# A nanobody against a bacterial acetyltransferase

A tryptophan sits on a helix of our target, a bacterial GNAT family acetyltransferase, offering a broad aromatic surface beside a β-strand. That helix and strand formed the site for our nanobody.

The target sequence: MYRADGDTSTVLGAFDAERLVGTVMVGHDGHRGWVYYLAVDDRMRGTGLGQRMMAAAEDWLRANGVVKVQLMVRSGNDLVLGFYEHLGYEDANVQVRSKWLIQPTN

The starting nanobody: QVQLQESGGGLVQPGGSLRLSCAASGDVRSILGIGWYRQSPGKQRELVATINSRGKTNHVYSVKGRFTISRENAKNAWYLQMNSLKPEDTGVYYCHATSRRVPPSWGQGTQVTVSS

Predicted complex (target, then binder):
């Protein structure tokens, strides 16, 4: 199988029959793993799908030799923080800073 | 879905060798990588070795130089060659496929027993 350099990130999907009900975008930078995006269909709330999506992302990272994973949560989103804390994610005690290199259009 | 079947386990004396096989069927094109895990009695399942879709391998320190993960050319099969086996390598060995579709797949396991 040929694949250029796409093995540094991937998108994993969960399906209920043929319907996409969850996605997680996961990658690594040669040092740390990162979960960039996790979305679960509201109809799947309370089913444990989010936890299974994260477990799959972590398994993919292990398969790529990654030993630590990180993620970012928007300020004030205590529900999402609680979700990740239940999965064993701890506060990294850092602040994120960002800069636009090309200004977005209105 | 991907289905996985392990084979090749057995009883072997210390210093011996075994070769485990993992055969995949079903949605095999969704496979992003294969891992071998093992579970000793009373312990958690632990990673042993991985191979990704580009063929890059990783082995945990305790098996490095003794175990080799590989992929069968032209087939959906993977191997774990286990040399210089020690009693602490005893356990059930599982094949695990990471996949574009969640959940990933596990095989049912094959027993490896290293005992005199």
């Amino acid at each position: 199988m040929y694949r250029a350099d796409g093995d540094t990130s991937t998108v994993l999907g969960a399906f209920d029959a043929e319907r996409l009900v969850g996605t997680v975008m996961v990658g690594h930078d040669g040092h740390r793993g990162w979960v960039y995006y996790l979305a679960v269909d509201d109809r799947m709330r309370g089913t444990g799908l989010g936890q299974r999506m994260m477990a799959a992302a972590e398994d993919w990272l292990r398969a790529n030799g990654v030993v630590k994973v990180q993620l970012m949560v928007r300020s004030g989103n205590d529900l999402v923080l609680g979700f990740y804390e239940h999965l064993g994610y701890e506060d990294a005690n850092v602040q994120v800073r960002s800069k636009w290199l090309i200004q977005p259009t209105n | 879905q991907v289905q996985l079947q392990e084979s090749g386990g057995g009883l072997v004396q210390p210093g011996g060798s075994l070769r485990l096989s993992c055969a995949a069927s079903g949605d095999v094109r969704s496979i992003l990588g294969i891992g071998w895990y093992r579970q000793s009695p009373g312990k958690q399942r632990e990673l042993v070795a991985t191979i990704n879709s580009r063929g890059k391998t990783n082995h945990v320190y305790s098996v490095k130089g003794r175990f080799t993960i590989s992929r069968e050319n032209a087939k959906n099969a993977w191997y774990l060659q286990m040399n210089s086996l020690k009693p602490e390598d005893t356990g059930v060995y599982y094949c695990h496929a990471t996949s574009r579709r969640v959940p990933p797949s596990w095989g049912q396991g094959t027993q490896v027993t290293v005992s005199s």

Numbering runs sequentially along each chain, without an antibody scheme. Nothing here was measured: every structure and binding effect was a computational prediction.

At the start, the binder's CDR3 loop hydrogen-bonded backbone to backbone with the target's Gly13 and reached across to the helix. CDR1 touched the tryptophan, Trp60, while CDR2 met the helix end at Ala63 and Asn64. In each round, a script made substitutions in the best binder so far, the working design.

## 1. Positions 52 and 101

We began with asparagine 52 to serine in CDR2 and arginine 101 to tryptophan in CDR3. The asparagine had hydrogen-bonded to the target's Asn64, and the arginine had lain against its Phe15.

This variant might well bind less tightly than the start, the prediction said, so we kept the original. No reliable pose emerged. Serine may have been too short to reach Asn64, or tryptophan too bulky.

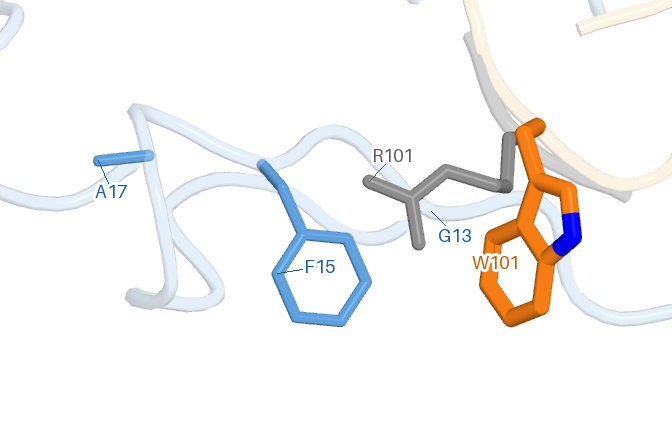
Arginine 101 to tryptophan near the target's Gly13, Phe15 and Ala17, with the old side chain gray, the new one orange and target residues blue. These views use one predicted model apiece and draw its polar contacts as dashes; the discussion ignores those that don't recur across predictions.

## 2. Positions 50, 53 and 98

Next came threonine 50 to isoleucine and serine 53 to alanine in CDR2, with threonine 98 to tyrosine in CDR3. Thr50 had packed against the target's Ala63 and hydrogen-bonded to its backbone. Ser53 had no steady partner, and Thr98 rested on the target's Asp59 and Trp60.

Placed in the working design, these shifted predicted binding sharply for the worse and were dropped. The complex could not be modelled confidently, but a tyrosine ring may have crowded the helix.

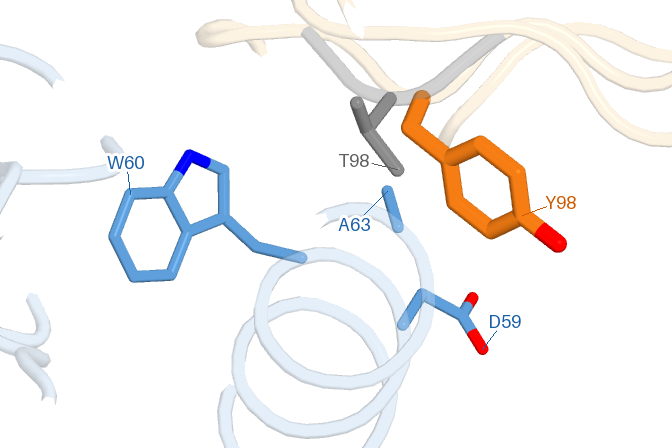
Threonine 98 to tyrosine, with the target's Asp59, Trp60 and Ala63.

## 3. Positions 32, 99 and 101

This round combined leucine 32 to isoleucine in CDR1, serine 99 to glutamate and arginine 101 to histidine. On the target, the old residues had met Thr10 and Trp60, grazed Leu12, and leaned on Phe15, respectively.

The substitutions severely compromised predicted affinity and were discarded. With no dependable pose, we could only suspect that isoleucine's earlier branching fitted Trp60 poorly.

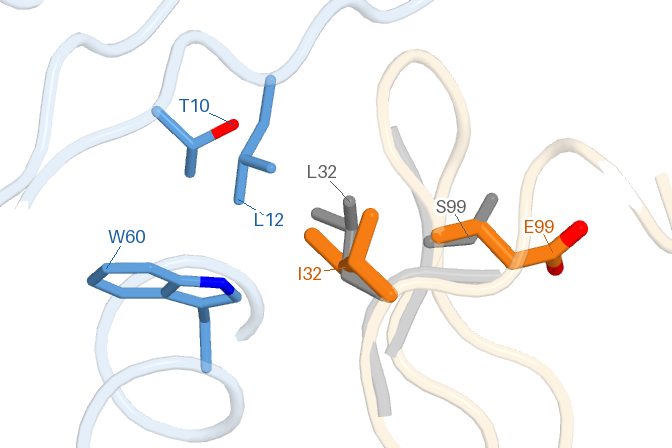
Leucine 32 to isoleucine and serine 99 to glutamate, laid onto the earlier pose beside the target's Thr10, Leu12 and Trp60.

## 4. Positions 54, 98 and 104

Here we had arginine 54 to histidine, threonine 98 to isoleucine and proline 104 to serine. Arg54, in CDR2, had formed a salt bridge with the target's Asp7 but sat near its like-charged Arg3. Thr98 had touched the target's Asp59 and Trp60, and Pro104 its Ala56.

Predicted affinity was higher, and this became the working design. His54 packed on the target's Asp5, Ile98 kept threonine's partners, and Ser104 had no steady contact. Relieved repulsion and a more hydrophobic surface against Trp60 may have outweighed the losses, which included the salt bridge and the binder's Thr50 hydrogen bond.

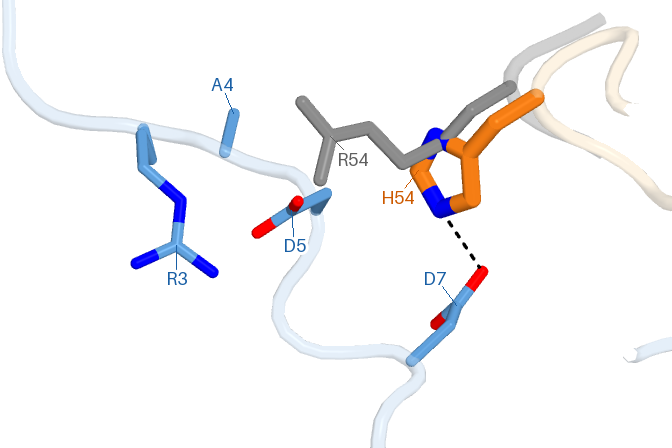
Arginine 54 to histidine, with the target's Arg3, Asp5 and Asp7.

## 5. Positions 32, 52 and 53

We then tried leucine 32 to aspartate, asparagine 52 to tyrosine and serine 53 to glycine. Leu32 had rested on the target's Trp60 and Asn52 had bonded to its Asn64, while Ser53 lacked a partner.

This variant was expected to bind far less tightly, and we left it behind. Its placement was uncertain, though a carboxylate would plausibly be a poor neighbour for the tryptophan's face.

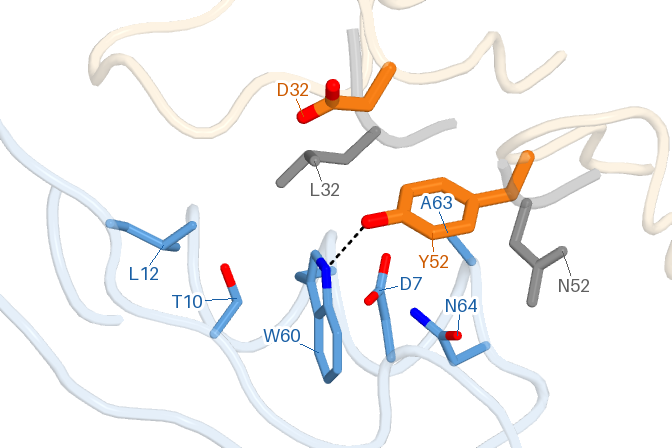
Asparagine 52 to tyrosine and leucine 32 to aspartate, near the target's Thr10, Trp60 and Asn64.

## 6. Positions 32 and 51

The next pair was leucine 32 to proline and isoleucine 51 to leucine. Only Leu32 had a steady target contact, with Trp60.

In the working design, the pair shifted computed binding unfavorably and was not kept. Pro32 lost the tryptophan, and Leu51 only brushed the target's Ala63. New contacts, from the binder's Tyr37 to the target's Asp59 and from Arg100 to the target's Leu12, apparently did not compensate.

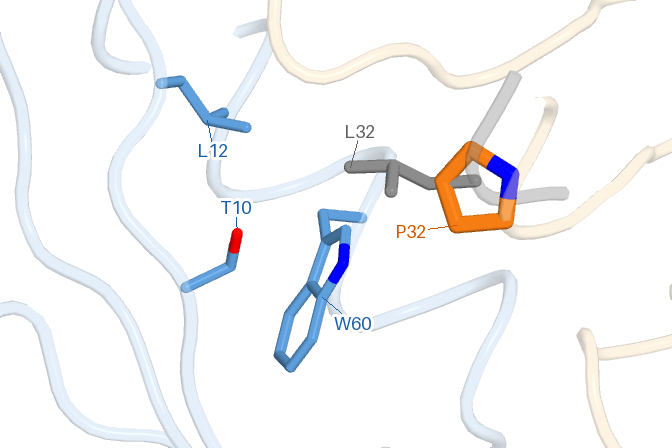
Leucine 32 to proline, with the target's Thr10, Leu12 and Trp60.

## 7. Positions 50, 58 and 98

This round brought threonine 50 to aspartate, asparagine 58 to glycine and isoleucine 98 to methionine. Thr50 had touched the target's Ala63, Asn58 had skimmed its Arg62 through Gly65, and Ile98 had covered its Asp59 and Trp60.

Predicted affinity suffered badly, so the working design stood. No convincing pose appeared. Burying a charge against Ala63 was one possible cost.

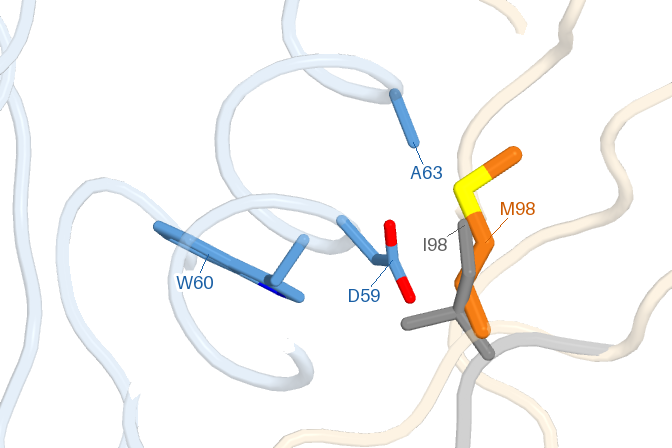
Isoleucine 98 to methionine, laid onto the earlier pose by the target's Asp59, Trp60 and Ala63.

## 8. Positions 53, 98 and 104

Now came serine 53 to aspartate, isoleucine 98 to valine and serine 104 to aspartate. Neither serine had a steady contact, while Ile98 sat on the target's Asp59 and Trp60.

Computed affinity was far lower, and we passed over this variant. The model could not settle its position. Valine may have covered less tryptophan, or the added acids may have been repelled by the target's aspartates.

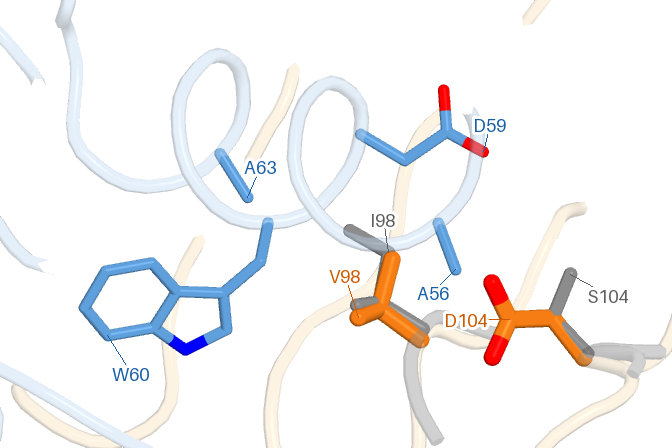
Isoleucine 98 to valine and serine 104 to aspartate, laid onto the earlier pose near the target's Ala56, Asp59 and Trp60.

## 9. Positions 33 and 53

We turned to glycine 33 to alanine in CDR1 and serine 53 to asparagine in CDR2. Neither old residue had steadily touched the target.

This variant might well bind more tightly, by the prediction, and it became the working design. Ala33 grazed the target's Ala63 and Asn53 its Asp7, while the binder's His96 stopped packing on Asp59. Such light contacts explained little, although alanine may have stiffened the loop.

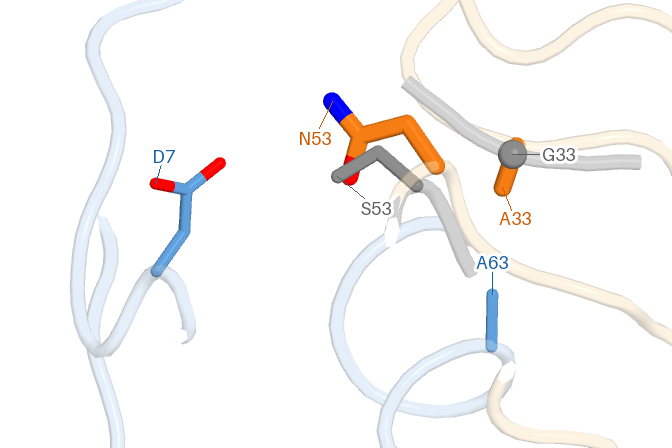
Serine 53 to asparagine and glycine 33 to alanine, with the target's Asp7 and Ala63.

## 10. Positions 58, 99 and 101

Next were asparagine 58 to serine, serine 99 to glutamate and arginine 101 to tyrosine. Asn58 had by now bonded to the backbone of the target's Ala63. Ser99 had brushed its Leu12, and Arg101 had lain on its Phe15.

Together they moved predicted binding the wrong way and were dropped. Glu99 and Tyr101 kept the old partners, but Ser58 lost the hydrogen bond, perhaps for lack of reach. The binder's Val102 also traded packing on the target's Gly13 for its Arg52.

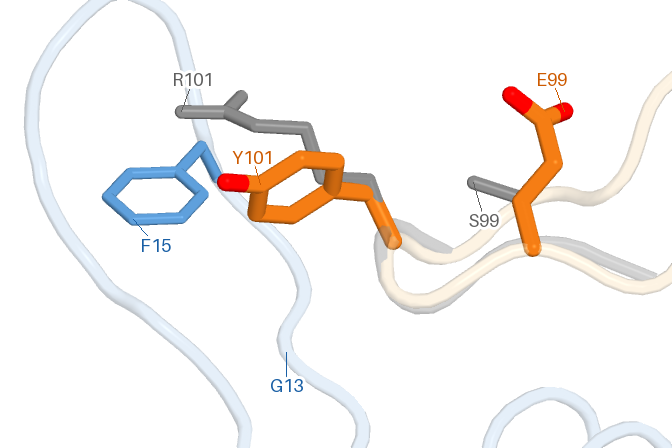
Arginine 101 to tyrosine and serine 99 to glutamate, with the target's Gly13 and Phe15.

## 11. Positions 32 and 101

Leucine 32 to proline returned, with arginine 101 to lysine. The old side chains had contacted the target's Trp60 and Phe15, respectively.

The pair heavily compromised expected affinity and was rejected. There was no trustworthy pose. Proline probably gave up Trp60 again, and lysine lacks the flat guanidinium group that can stack on aromatic rings.

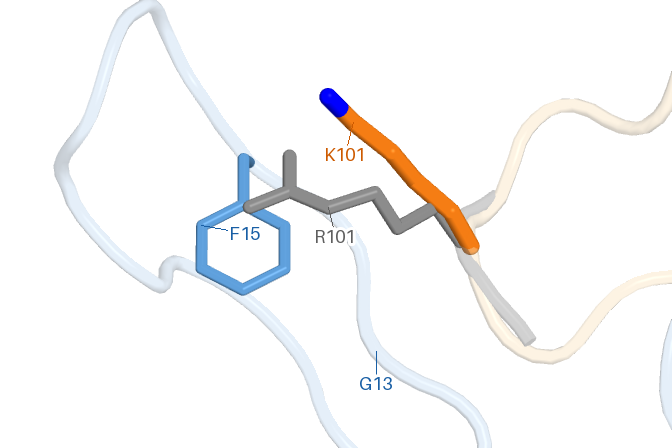
Arginine 101 to lysine, with the target's Gly13 and Phe15.

## 12. Positions 50 and 54

Here the substitutions were threonine 50 to valine and histidine 54 to threonine. Thr50 had packed on the target's Ala63. His54 had made a backbone hydrogen bond to its Arg3 and rested on its Asp5 and Gly6.

Predicted affinity was lower, so we kept the working design. Val50 still met Ala63, but Thr54 merely grazed the target's Asp7, suggesting that losing histidine's contacts was the greater cost.

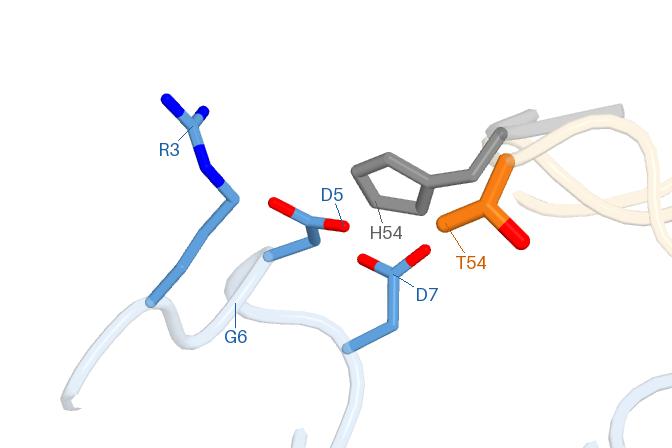
Histidine 54 to threonine, with the target's Arg3, Asp5, Gly6 and Asp7.

## 13. Positions 52 and 58

We next paired asparagine 52 to tyrosine with asparagine 58 to aspartate. These asparagines had hydrogen-bonded to the target's Asn64 and Ala63 backbone, respectively.

The variant was modelled to bind far less tightly and went no further. Its pose was unresolved. Tyrosine may have been too large, and aspartate cannot donate a hydrogen bond to a backbone carbonyl.

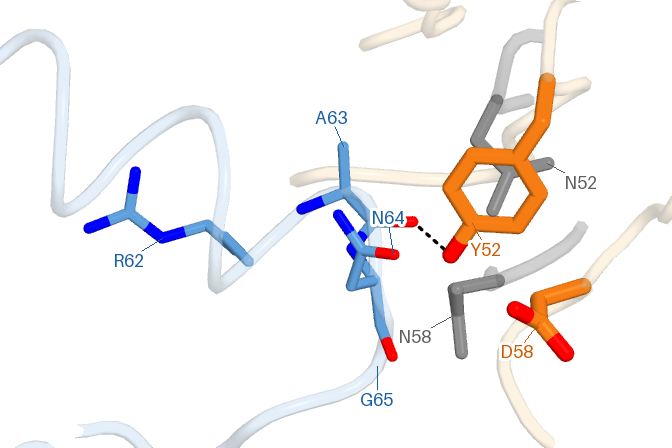
Asparagine 52 to tyrosine and asparagine 58 to aspartate, beside the target's Arg62 through Gly65.

## 14. Positions 33 and 54

Then came alanine 33 to arginine and histidine 54 to lysine. Ala33 had lightly touched the target's Ala63, and His54 had engaged its Arg3, Asp5 and Gly6.

Placed in the working design, they shifted predicted binding steeply downward and were discarded. Without a firm pose, we could only infer crowding at position 33 or renewed repulsion from the target's Arg3.

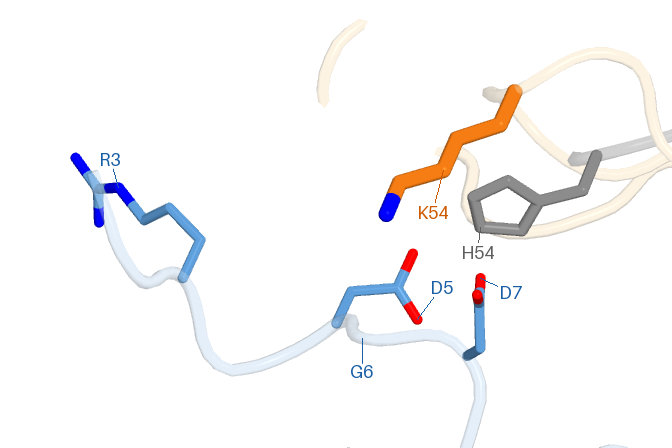
Histidine 54 to lysine, with the target's Arg3, Asp5, Gly6 and Asp7.

## 15. Positions 29, 30 and 103

This round made arginine 29 to phenylalanine and serine 30 to asparagine in CDR1, with proline 103 to tyrosine in CDR3. None had held a steady target contact.

The substitutions boosted predicted affinity and were carried forward. The new residues had no steady contacts either. Elsewhere, the binder's framework Tyr37 bonded to the target's Asp59, framework Leu47 packed on its Arg62, and Lys56 in CDR2 met its Asn64. The effect was probably indirect, perhaps through loop shape.

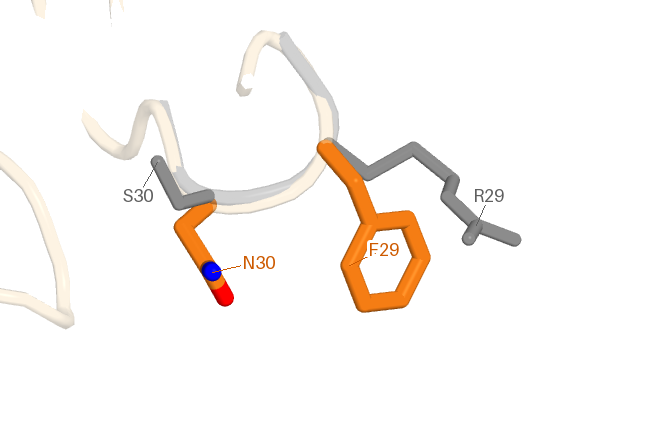
Arginine 29 to phenylalanine and serine 30 to asparagine, with no target residue close enough to draw.

## 16. Positions 52, 58 and 99

We tried asparagine 52 to aspartate, asparagine 58 to serine and serine 99 to glycine. Asn52 had bonded to the target's Asn64, while Asn58 had only skimmed its helix end and Ser99 its Leu12.

Computed affinity was much lower, and the working design stayed. No pose was credible. A charge beside Asn64 or a floppier CDR3 could have been responsible.

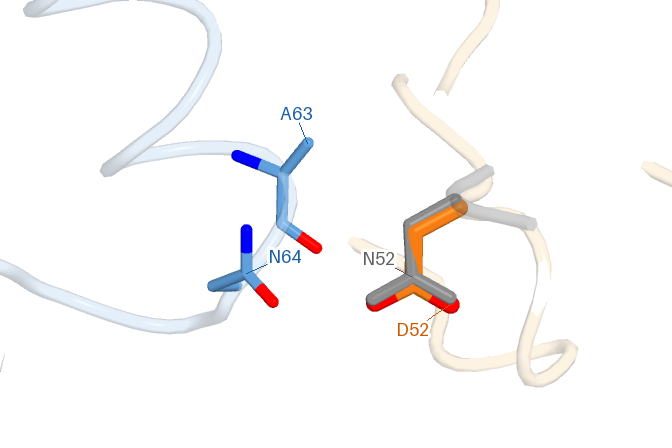
Asparagine 52 to aspartate, laid onto the earlier pose near the target's Ala63 and Asn64.

## 17. Positions 32 and 100

Next came leucine 32 to methionine and arginine 100 to leucine. Leu32 had packed on the target's Thr10 and Trp60, and Arg100 had paired backbones with its Gly13.

This variant was predicted to bind far less tightly and was dropped. Yet Met32 kept both partners and added the target's Leu12, and Leu100 kept the backbone bond. The binder's Asn52 did lose its bond to Asn64, but the contacts hardly explained so large a fall.

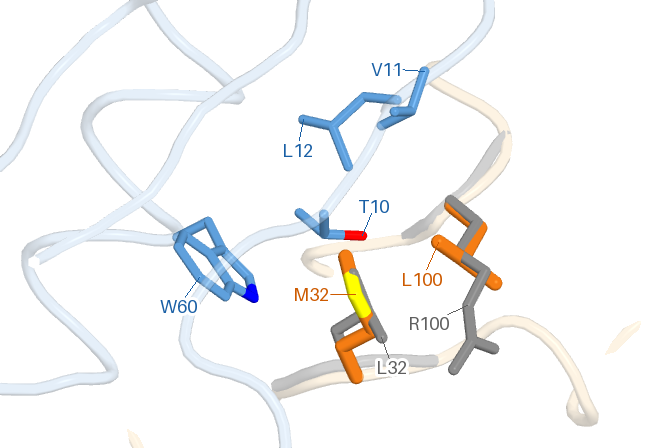
Arginine 100 to leucine and leucine 32 to methionine, with the target's Thr10, Leu12 and Trp60.

## 18. Positions 52, 58 and 100

Here we had asparagine 52 to threonine, asparagine 58 to arginine and arginine 100 to lysine. The old residues had, in turn, bonded to the target's Asn64, grazed its helix end and paired with its Gly13.

The set left predicted binding about where it was, so we retained the working design. Thr52 packed on the target's Ala63, Arg58 rested on its Gly65, and Lys100 preserved the backbone pairing. A new bond from the binder's Lys56 to the Asn64 backbone may have replaced asparagine's.

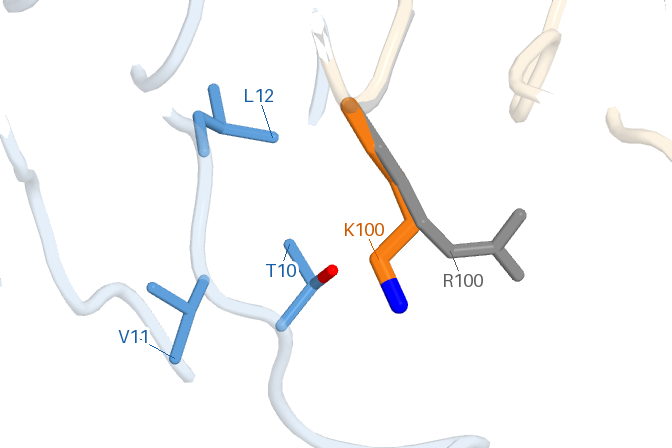
Arginine 100 to lysine, with the target's Thr10, Val11 and Leu12.

## What this target wants

The best design came from round 15 and also carried the substitutions of rounds 4 and 9. It was predicted to bind far better than the start, with moderate confidence in its interface.

The final nanobody: QVQLQESGGGLVQPGGSLRLSCAASGDVFNILAIGWYRQSPGKQRELVATINNHGKTNHVYSVKGRFTISRENAKNAWYLQMNSLKPEDTGVYYCHAISRRVYSSWGQGTQVTVSS

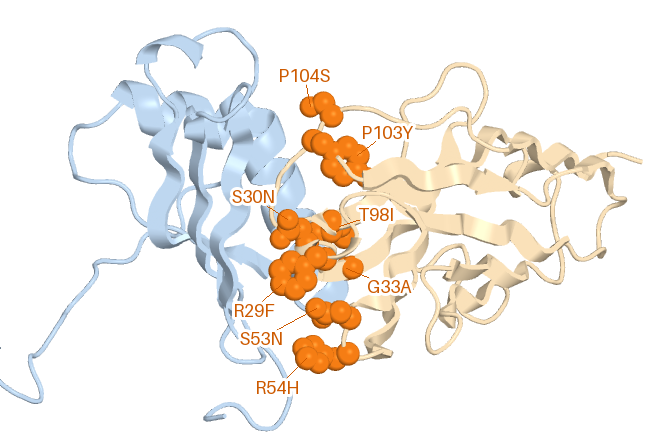
The final complex, with the target pale blue, the binder pale orange and side chains that differ from the start as orange spheres.

Substitutions always came in groups, so single-position lessons remained inferences. The predictions favored covering the target's Trp60 with the binder's Leu32 and Ile98. Every variant that replaced either fared worse.

Along the strand, they favored the binder's positions 100 and 102 pairing backbones with the target's Gly13, and Val102 packing on its Leu12 and Ala56. Arginine was preferred at 101, against the target's Phe15, and a long basic side chain seemed to suit 100.

At the helix end, they favored the binder's compact Thr50 against Ala63 and a hydrogen bond to Asn64, supplied by Asn52. The binder's Tyr37, Leu47 and Lys56 extended the helix contact, and its Ser104 ended up bonding to the target's Arg52.

The predictions leaned toward histidine over a firm positive charge at the binder's position 54, near the target's Arg3. They disfavored every variant that added an acidic residue, and those that put bulky side chains at 33, 52 or 98.